# Mutating an antibody Fv against a Bacillus YolD-like protein

The target is a YolD-like family protein from Bacillus, possibly one domain of it.

Target sequence: MLPEHVARLNPIIDEQQAEEFEAAIAYAMSVNKPLIFSIYESGVVNQLKGFTQYINYEKKMLHIKELSDDIHFVLLDDIVGVSYD

Starting Fv, numbered sequentially along each chain: VH: EVQLVESGGGLVQPGGSLRLSCAASGFDVGLLGIHWVRQSPGKGLEWVARIYYLLGTIRYADSVKGRFTISADTSKNTAYLQMNSLRAEDTAIYYCSRSSPPSPHSMAYWGQGTLVTVSS VL: DIQMTQSPILLSASVGDRVTITCRASQDINNYLAWYQQRTNGSPRLLIYSASTLQSGVPSRFSGSRSGTDFTLTISSLQPEDIADYYCQQSQSSIYTFGAGTKVEIK

The predicted pose of the binder on its target:
């Protein structure tokens, strides 16, 4: 049962890690640099390198554009790591 | 450029309510942490509350918990502090501020502040 | 809550002096420590974040260091415009706390 005043982004990461990921995303967007995202799906962690183009706040979803110009739609709840390139 | 402008301060009697606004420009209030920090004569700076809208996390200082509510409206790019059951010790200048990427745990951007006076 | 004990409360120095302000945390806060300057009638201004990283646009005479739970802000050569109050702030916990402040004045 979650506390009424606290929502969690991803049960695998703690709140402080989530804040650090959000700050990295905001910074990289502001300076137009790519990030390396670690994405957990179905028991597997895959990496995606790309530029965050847009954030859908209702869906908690990032639109990430790879260097190849492919666009990925990634739920914030699936992100388990963010690092600078 | 990043700007934060507070409004809604004023004189109120103990037990009263006020709603402060923090109008933001140059960034999205939904992405970064928005904080309220107050400064009273003789007590210096006191952190009050923060909201990370996208993450869905909210935190309050113990001194205001249960009386104050922080919120944000991303369509207006504005954060709010609803202050209820006000006490004399809540008298202060209230600043809104923003998290400072690449470090999320400091505040590089501050408004000019809005004065709240709680006095009978 | 994590207490930040800041000293001195008042510091009087001459232009050109090396000035040192100290904050001690009541428990380990890693590098989650920021320093702020506040001039009379002004809003706080971030000087140092992550204990030792200089914020963009802040003069290089400002520096920060850490030794365990002791944190130091140094002004290598005090200037008249550095007359201000200085605060440290920890962010290790989700409840942020500030030191009580140090007033710096020119004697």
């Amino acid at each position: 049962m979650l506390p009424e005043h606290v929502a969690r982004l991803n049960p695998i990461i703690d709140e402080q890690q989530a804040e650090e990921f959000e700050a990295a995303i905001a910074y990289a967007m502001s300076v137009n640099k790519p990030l390396i995202f670690s994405i957990y799906e179905s028991g597997v962690v895959n990496q995606l390198k790309g530029f965050t183009q847009y954030i859908n706040y209702e869906k908690k979803m990032l639109h990430i554009k790879e260097l190849s110009d492919d666009i990925h739609f990634v739920l914030l709840d699936d992100i388990v790591g963010v690092s600078y390139d | 450029e990043v700007q934060l402008v507070e409004s809604g301060g004023g004189l109120v009697q103990p037990g009263g309510s006020l709603r402060l606004s923090c109008a933001a420009s140059g960034f999205d209030v939904g992405l970064l942490g928005i904080h309220w920090v107050r400064q009273s004569p003789g007590k210096g700076l006191e952190w009050v509350a923060r909201i990370y809208y996208l993450l869905g996390t909210i935190r309050y200082a113990d001194s205001v918990k249960g009386r104050f509510t922080i919120s944000a409206d991303t369509s207006k790019n504005t954060a709010y502090l609803q202050m209820n059951s006000l006490r004399a010790e809540d008298t202060a200048i209230y600043y809104c501020s923003r998290s400072s990427p690449p470090s999320p745990h400091s505040m590089a951007y501050w408004g000019q502040g809005t004065l709240v006076t709680v006095s009978s | 809550d994590i207490q930040m004990t800041q000293s001195p409360i008042l510091l009087s120095a001459s232009v050109g002096d090396r000035v040192t302000i100290t904050c001690r945390a009541s428990q380990d806060i890693n590098n989650y420590l920021a320093w702020y300057q506040q001039r009379t009638n002004g809003s706080p201004r971030l000087l140092i974040y992550s204990a030792s990283t200089l914020q963009s646009g802040v003069p290089s005479r400002f520096s920060g260091s850490r030794s365990g739970t002791d944190f130091t802000l140094t002004i290598s050569s005090l200037q008249p415009e550095d007359i201000a109050d200085y605060y440290c702030q920890q962010s290790q916990s989700s409840i942020y706390t500030f030191g009580a402040g140090t007033k710096v004045e020119i004697k």

Every structure and effect on binding here is a computer prediction, not a measurement.

## Heavy-chain R50Y/R59V

Q: Heavy-chain R50 forms salt bridges with target E15 and E19, and heavy-chain R59 with E15. After R50Y/R59V, is the binder predicted to attach better than the starting design?

A: No, it is predicted to attach far less well, so the start remains the working design. No reliable pose emerges. Removing two positive charges beside an acidic helix is the likely cause, though their separate contributions are unknown.

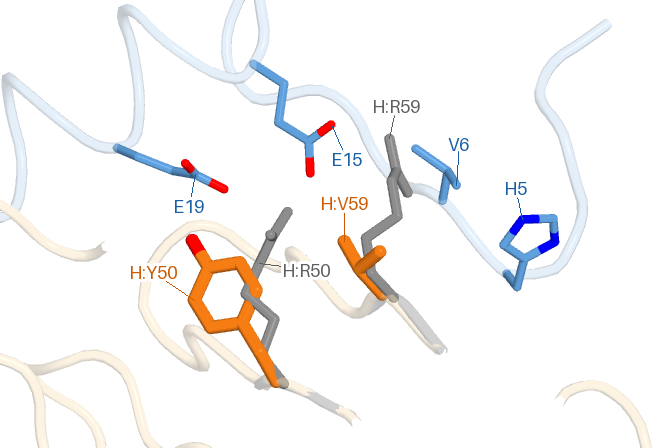
Heavy-chain R50Y/R59V overlaid on the earlier pose, with old side chains gray, new ones orange, and target H5, V6, E15 and E19 blue. Only one of the repeated predictions is pictured each time, with dashes for its possible hydrogen bonds; a bond that most other predictions lack is treated as absent in the text.

## Heavy-chain L54D

Q: Heavy-chain L54, in CDR-H2, rests against target I55, Y57, K60 and L76. Is L54D a gain, a loss or a wash?

A: A large predicted loss, and L54 stays. The variant cannot be placed with confidence, but burying a carboxylate in this mostly hydrophobic patch is probably costly, even with a lysine nearby.

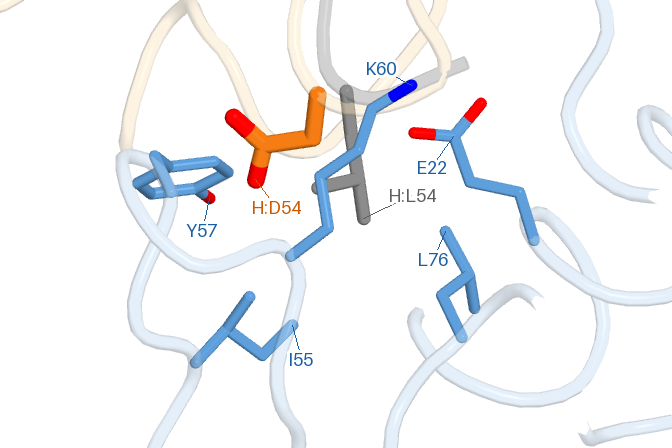
Heavy-chain L54D overlaid on the earlier pose, near target I55, Y57, K60 and L76.

## Heavy-chain L55D

Q: Heavy-chain L55 lies along target A18, E19 and E22. Would modelled binding be better or worse after L55D?

A: Much worse, by prediction, and the mutation is dropped. The new contacts are uncertain. Aspartate presumably gives up leucine's packing against the helix while repelling both glutamates.

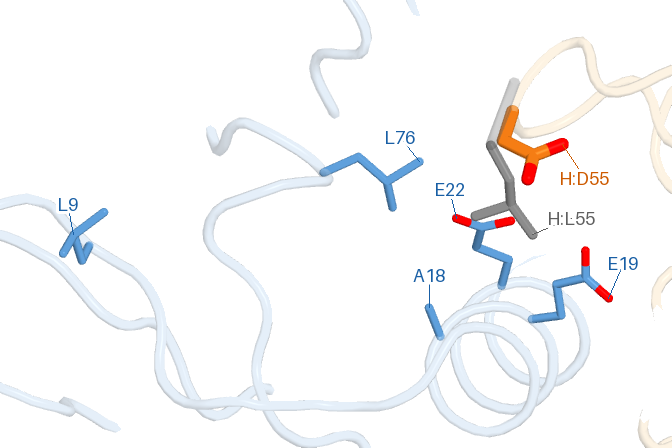
Heavy-chain L55D beside target A18, E19 and E22.

## Heavy-chain L31F/P104I

Q: Heavy-chain L31, in CDR-H1, touches target E22, A26 and I55. Heavy-chain P104, in CDR-H3, touches target E19, E20 and A23. Is L31F/P104I expected to bind less well than the working design?

A: Yes, weaker binding is expected, and neither mutation is kept. Larger side chains may crowd the helix, or losing proline may loosen the loop, but there is no dependable structure to show which.

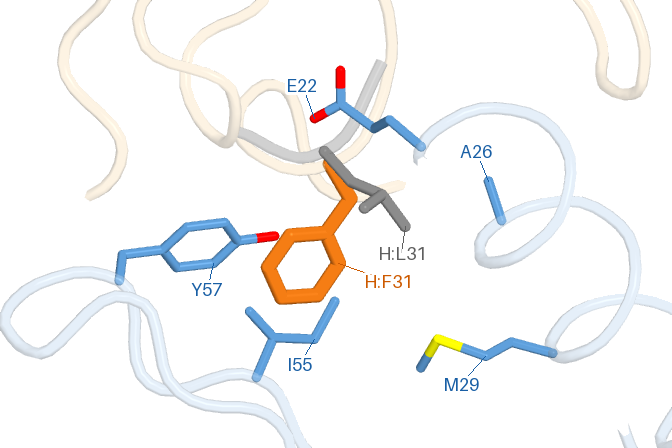
Heavy-chain L31F overlaid on the earlier pose, near target E22, A26 and I55.

## Heavy-chain L31I

Q: Heavy-chain L31, against target E22, A26 and I55, now changes alone. What does L31I do to predicted affinity?

A: It reduces predicted affinity, so leucine stays. Isoleucine is the same size but branches nearer the backbone, which may suit this version of the loop less well. The pose is too uncertain to confirm that.

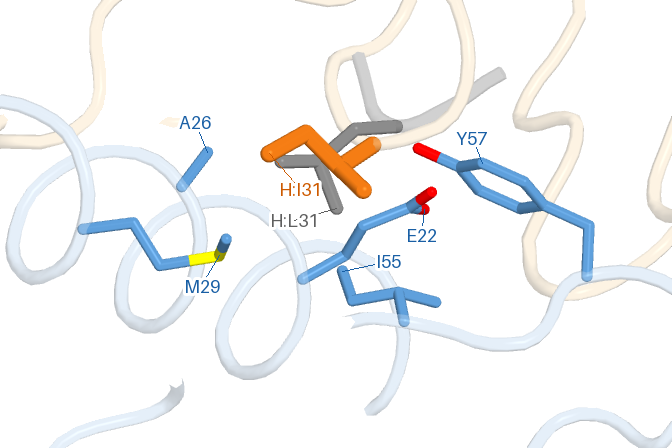
Heavy-chain L31I beside target E22, A26 and I55.

## Heavy-chain L54Y

Q: Heavy-chain L54 sits among target I55, Y57, K60 and L76. After L54Y, is the binder expected to attach better?

A: No, it is expected to attach much less well, and the mutation is discarded. No clear binding arrangement appears. A bulky, flat ring with a polar tip probably fits poorly where leucine nestles.

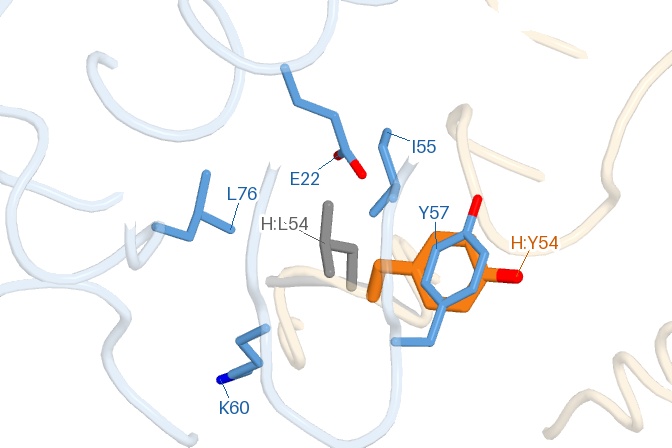
Heavy-chain L54Y overlaid on the earlier pose, among target I55, Y57, K60 and L76.

## Heavy-chain L32G

Q: Heavy-chain L32, in CDR-H1, leans on target A26. Is L32G a gain, a loss or a wash?

A: A predicted gain, and L32G enters the working design. The glycine backbone forms a hydrogen bond to target E22. Removing the side chain may give the loop the room and flexibility to reach that glutamate, outweighing the lost packing.

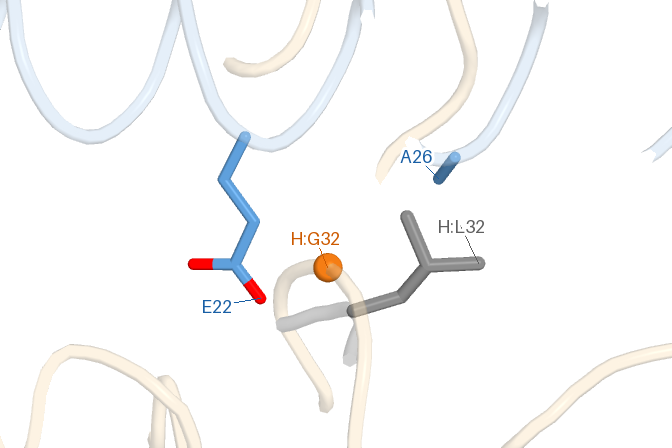
Heavy-chain L32G beside target E22 and A26.

## Heavy-chain L54S

Q: Heavy-chain L54 now contacts target E22 as well as I55, Y57, K60 and L76. Would computed binding be better or worse after L54S?

A: Computed binding is worse, so L54 remains. Serine hydrogen-bonds to target E22 and still touches Y57, but loses I55, K60 and L76. The polar bond apparently cannot repay the missing hydrophobic contact.

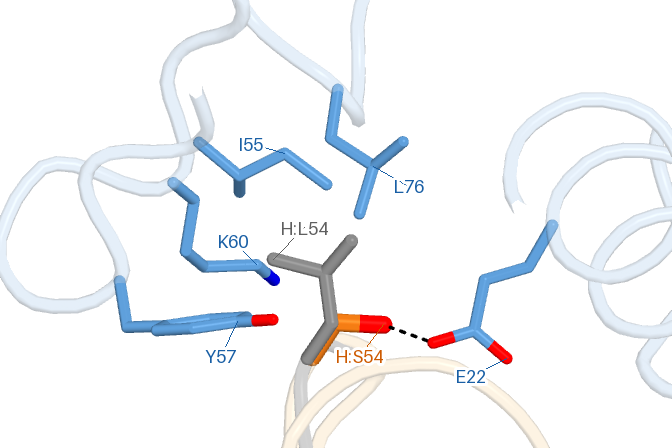
Heavy-chain L54S with target E22, I55, Y57, K60 and L76.

## Heavy-chain L31W/Y53L

Q: Heavy-chain L31 meets target E22, A26 and I55, while heavy-chain Y53 lies against target Y57. Is L31W/Y53L predicted to bind less well than the working design?

A: Yes, the prediction is far weaker binding, and both mutations are dropped. The complex has no trustworthy pose. Tryptophan may be too large, or the contact between the two tyrosines may matter; this step cannot separate the two.

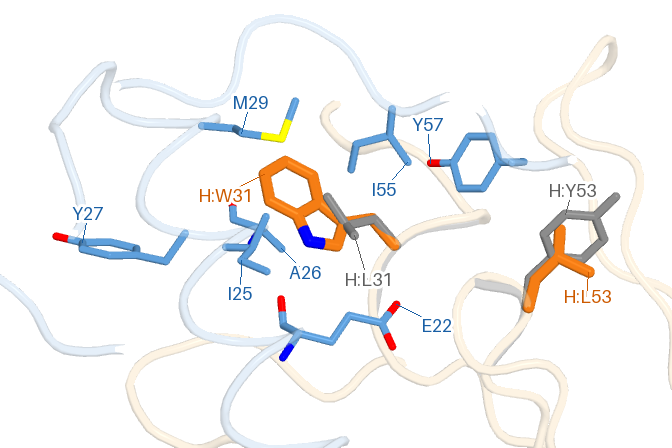
Heavy-chain L31W/Y53L overlaid on the earlier pose, near target E22, A26, I55 and Y57.

## Heavy-chain L31I/R59K

Q: Heavy-chain L31 touches target E22, A26 and I55, and heavy-chain R59 pairs with target E15. What does L31I/R59K do to predicted affinity?

A: It leaves predicted affinity about the same, and the working design stands. Isoleucine keeps leucine's contacts and adds target I25, while lysine preserves the salt bridge.

The pose also shifts. Heavy-chain Y52 reaches target E22, heavy-chain L55 trades packing against E22 for a backbone hydrogen bond, and heavy-chain T57 hydrogen-bonds to target E19. Heavy-chain R50 loses its bridge to target E15. Since L31I alone was unfavorable earlier, heavy-chain G32 or K59 may help accommodate it.

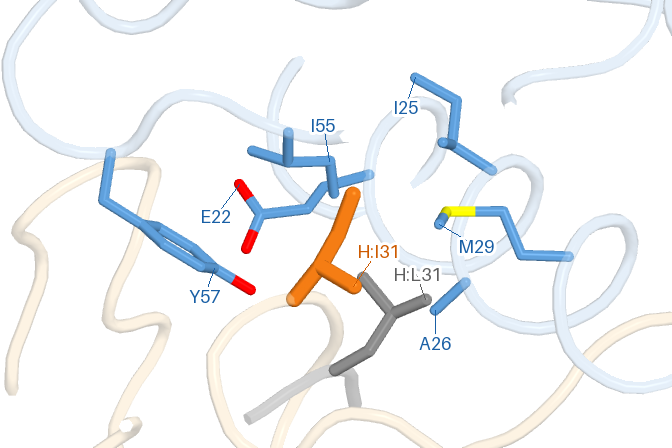
Heavy-chain L31I with target E22, I25, A26 and I55.

## Light-chain S91V

Q: Light-chain S91, in CDR-L3, makes a backbone hydrogen bond to target Q16. After S91V, is the binder predicted to attach better?

A: No, it is predicted to attach about as before, and serine is retained. Valine makes the same bond, probably because a backbone contact depends little on the side chain.

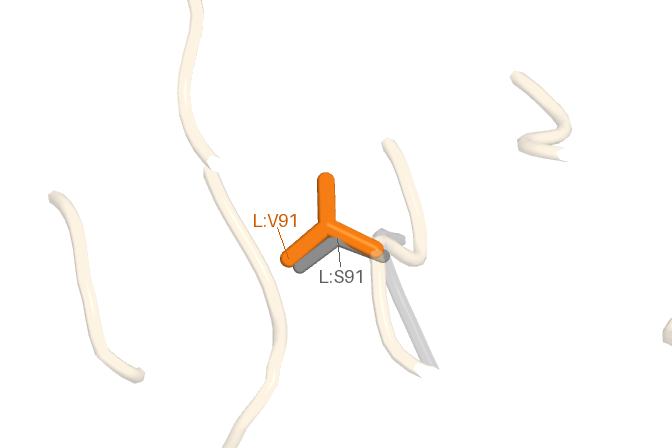
Light-chain S91V, with no target residue close enough to be drawn.

## Heavy-chain P104Y

Q: Heavy-chain P104 rests on target E20 and A23 in the working design. Is P104Y a gain, a loss or a wash?

A: A predicted loss, so proline stays. Tyrosine touches the same residues, so the local contacts do not explain the result. Elsewhere, heavy-chain L31 exchanges target E22 for Y57, and heavy-chain D28 loses its packing against that tyrosine. Proline's compact, rigid ring may help seat the binder.

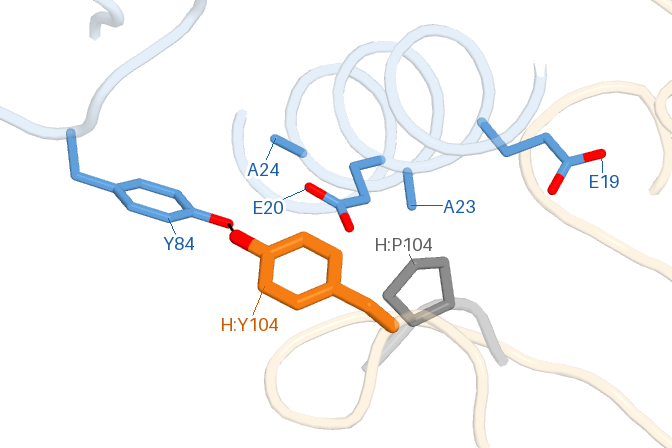
Heavy-chain P104Y near target E19, E20, A23 and Y84.

## Heavy-chain L31D

Q: Heavy-chain L31 fits between target E22, A26 and I55. Would modelled binding be better or worse after L31D?

A: Far worse in the model, and the mutation is rejected. The geometry is unresolved, but a negative charge between nonpolar residues and a glutamate would plausibly cost both packing and charge compatibility.

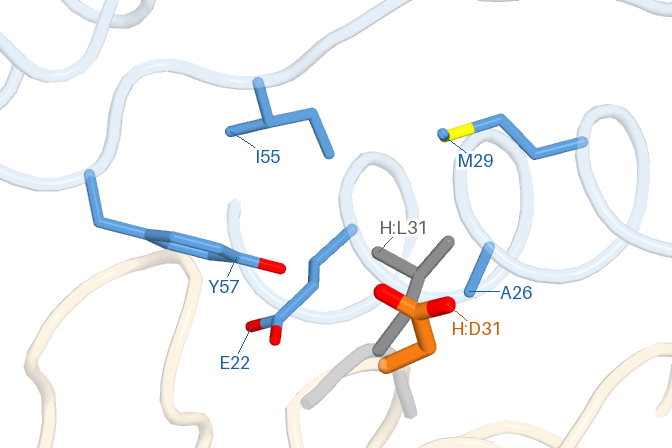
Heavy-chain L31D beside target E22, A26 and I55.

## Heavy-chain L54R/light-chain Y32N

Q: Heavy-chain L54 contacts target E22, I55, Y57, K60 and L76, whereas light-chain Y32 only grazes target Q16 and E20. Is L54R/Y32N expected to bind less well than the working design?

A: Yes, much weaker binding is expected, with no convincing pose, and neither mutation is kept. Earlier steps make L54R the likelier cause, as it puts a long, charged side chain in a hydrophobic patch. A contribution from Y32N cannot be excluded.

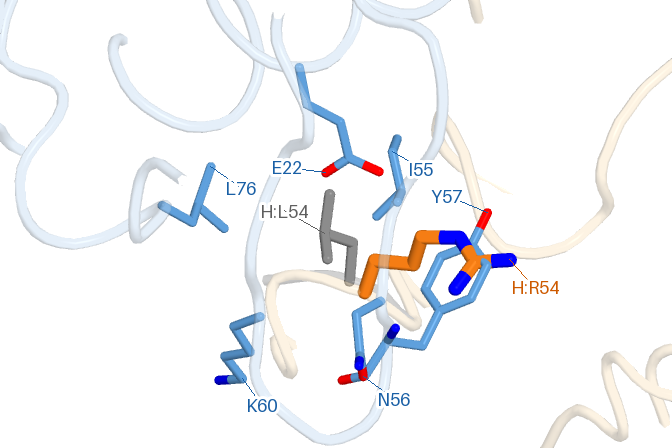
Heavy-chain L54R overlaid on the earlier pose, near target E22, I55, Y57, K60 and L76.

## Heavy-chain L54D with G32 in place

Q: With heavy-chain G32 present, heavy-chain L54 lies against target E22, I55, Y57, K60 and L76. What does L54D do to predicted affinity here?

A: It sharply reduces predicted affinity again, and leucine remains. The placement is once more unreliable. The same result in both backgrounds suggests that the patch itself disfavors a short, charged residue.

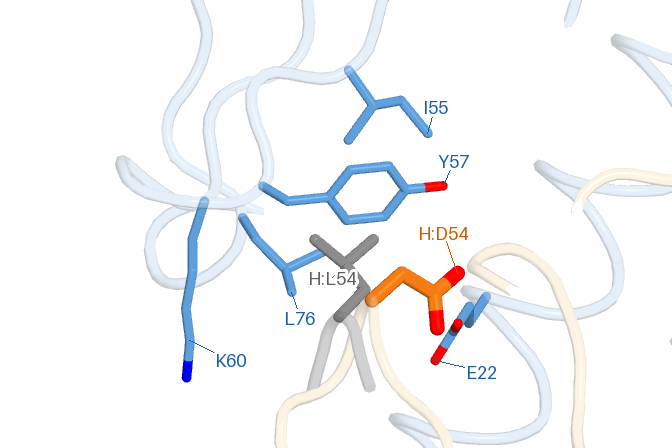
Heavy-chain L54D overlaid on the earlier pose, with target E22, I55, Y57, K60 and L76.

## Heavy-chain P101L

Q: Heavy-chain P101, in CDR-H3, touches target A23 and Y27. After P101L, is the binder predicted to attach better?

A: Yes, it is predicted to attach far better, and P101L joins the working design. Leucine keeps both contacts and adds target A26, the residue heavy-chain L32 once touched. Its longer reach probably covers more of this nonpolar helix face, where small alanines leave room.

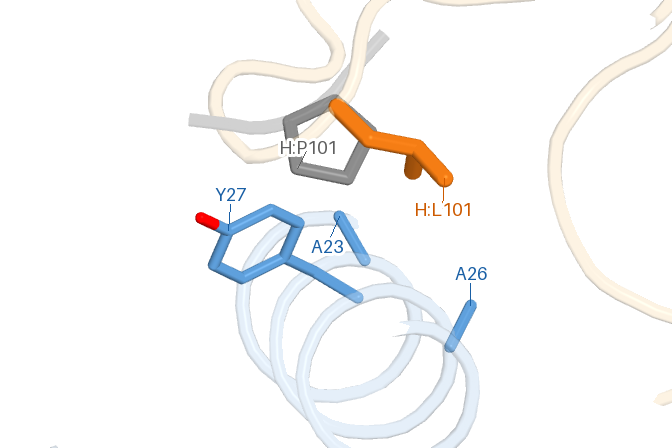
Heavy-chain P101L against target A23, A26 and Y27.

## Heavy-chain Y52R/H105Y

Q: Heavy-chain Y52 leans on target E19. Heavy-chain H105 touches target Q16 and E20, hydrogen-bonding to the latter. Is Y52R/H105Y a gain, a loss or a wash?

A: A predicted gain, and both mutations are kept. Arginine still lies against target E19 and adds salt bridges to E19 and E22. The new tyrosine keeps the packing and hydrogen bond with target E20 but loses Q16.

Elsewhere, heavy-chain framework residue T74 meets target Y57, heavy-chain L31 loses target E22, and heavy-chain R50 loses both its salt bridges. The new arginine may be better placed to serve the acidic helix, but neither mutation is tested alone.

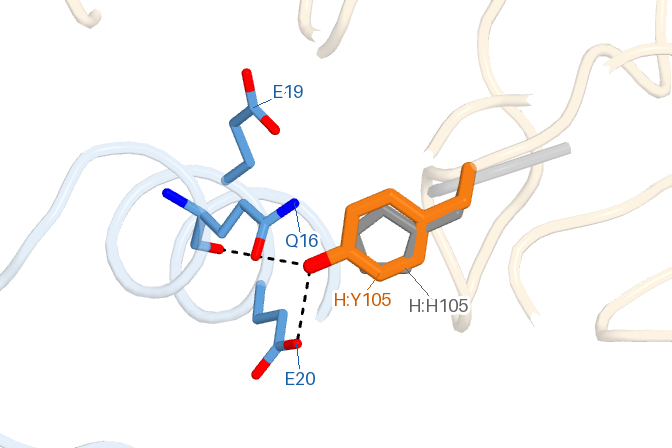
Heavy-chain H105Y beside target Q16, E19 and E20.

## The resulting design: heavy-chain L32G/Y52R/P101L/H105Y

The best design overall carries these four mutations with an unchanged light chain. It is predicted to bind far better than the start, and its interface is modelled with confidence.

Final Fv: VH: EVQLVESGGGLVQPGGSLRLSCAASGFDVGLGGIHWVRQSPGKGLEWVARIRYLLGTIRYADSVKGRFTISADTSKNTAYLQMNSLRAEDTAIYYCSRSSLPSPYSMAYWGQGTLVTVSS VL: DIQMTQSPILLSASVGDRVTITCRASQDINNYLAWYQQRTNGSPRLLIYSASTLQSGVPSRFSGSRSGTDFTLTISSLQPEDIADYYCQQSQSSIYTFGAGTKVEIK

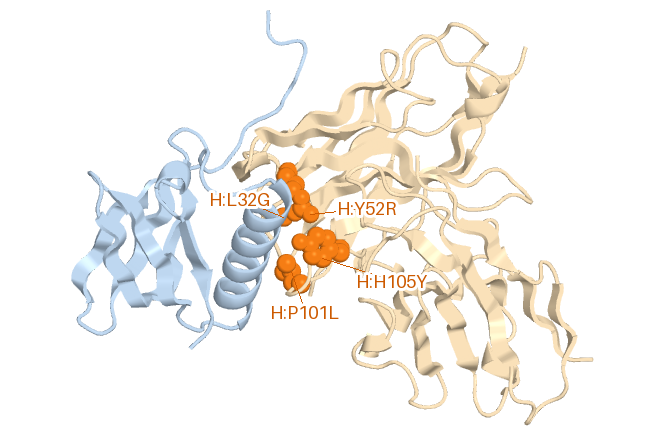
The whole final complex, with the target pale blue, the binder pale orange and the mutated side chains as orange spheres.

## What this target wants from a binder

The predictions favor leucines on the target's nonpolar surfaces. Heavy-chain L54 covers target I55, Y57 and L76, and every variant replacing it fares worse. Heavy-chain L101 covers target A23, A26 and Y27, heavy-chain L31 spans target A26 and I55, and heavy-chain L55 follows target A18, E19 and E22. Heavy-chain D28, Y53 and T74 also gather around target Y57.

Opposite the glutamates, the predictions favor positive charges and hydrogen-bond donors. Heavy-chain R59 pairs with target E15, heavy-chain R52 with target E19 and E22, and heavy-chain Y105 with target E20. Compact residues matter too: glycine at heavy-chain 32 offers its backbone to target E22, and proline is preferred to tyrosine at heavy-chain 104.

The predictions disfavor aspartate at heavy-chain 31, 54 or 55, and serine or tyrosine at 54. On the evidence of paired mutations only, they also caution against aromatic residues at heavy-chain 31, arginine at heavy-chain 54, and removing the charges at heavy-chain 50 and 59 together.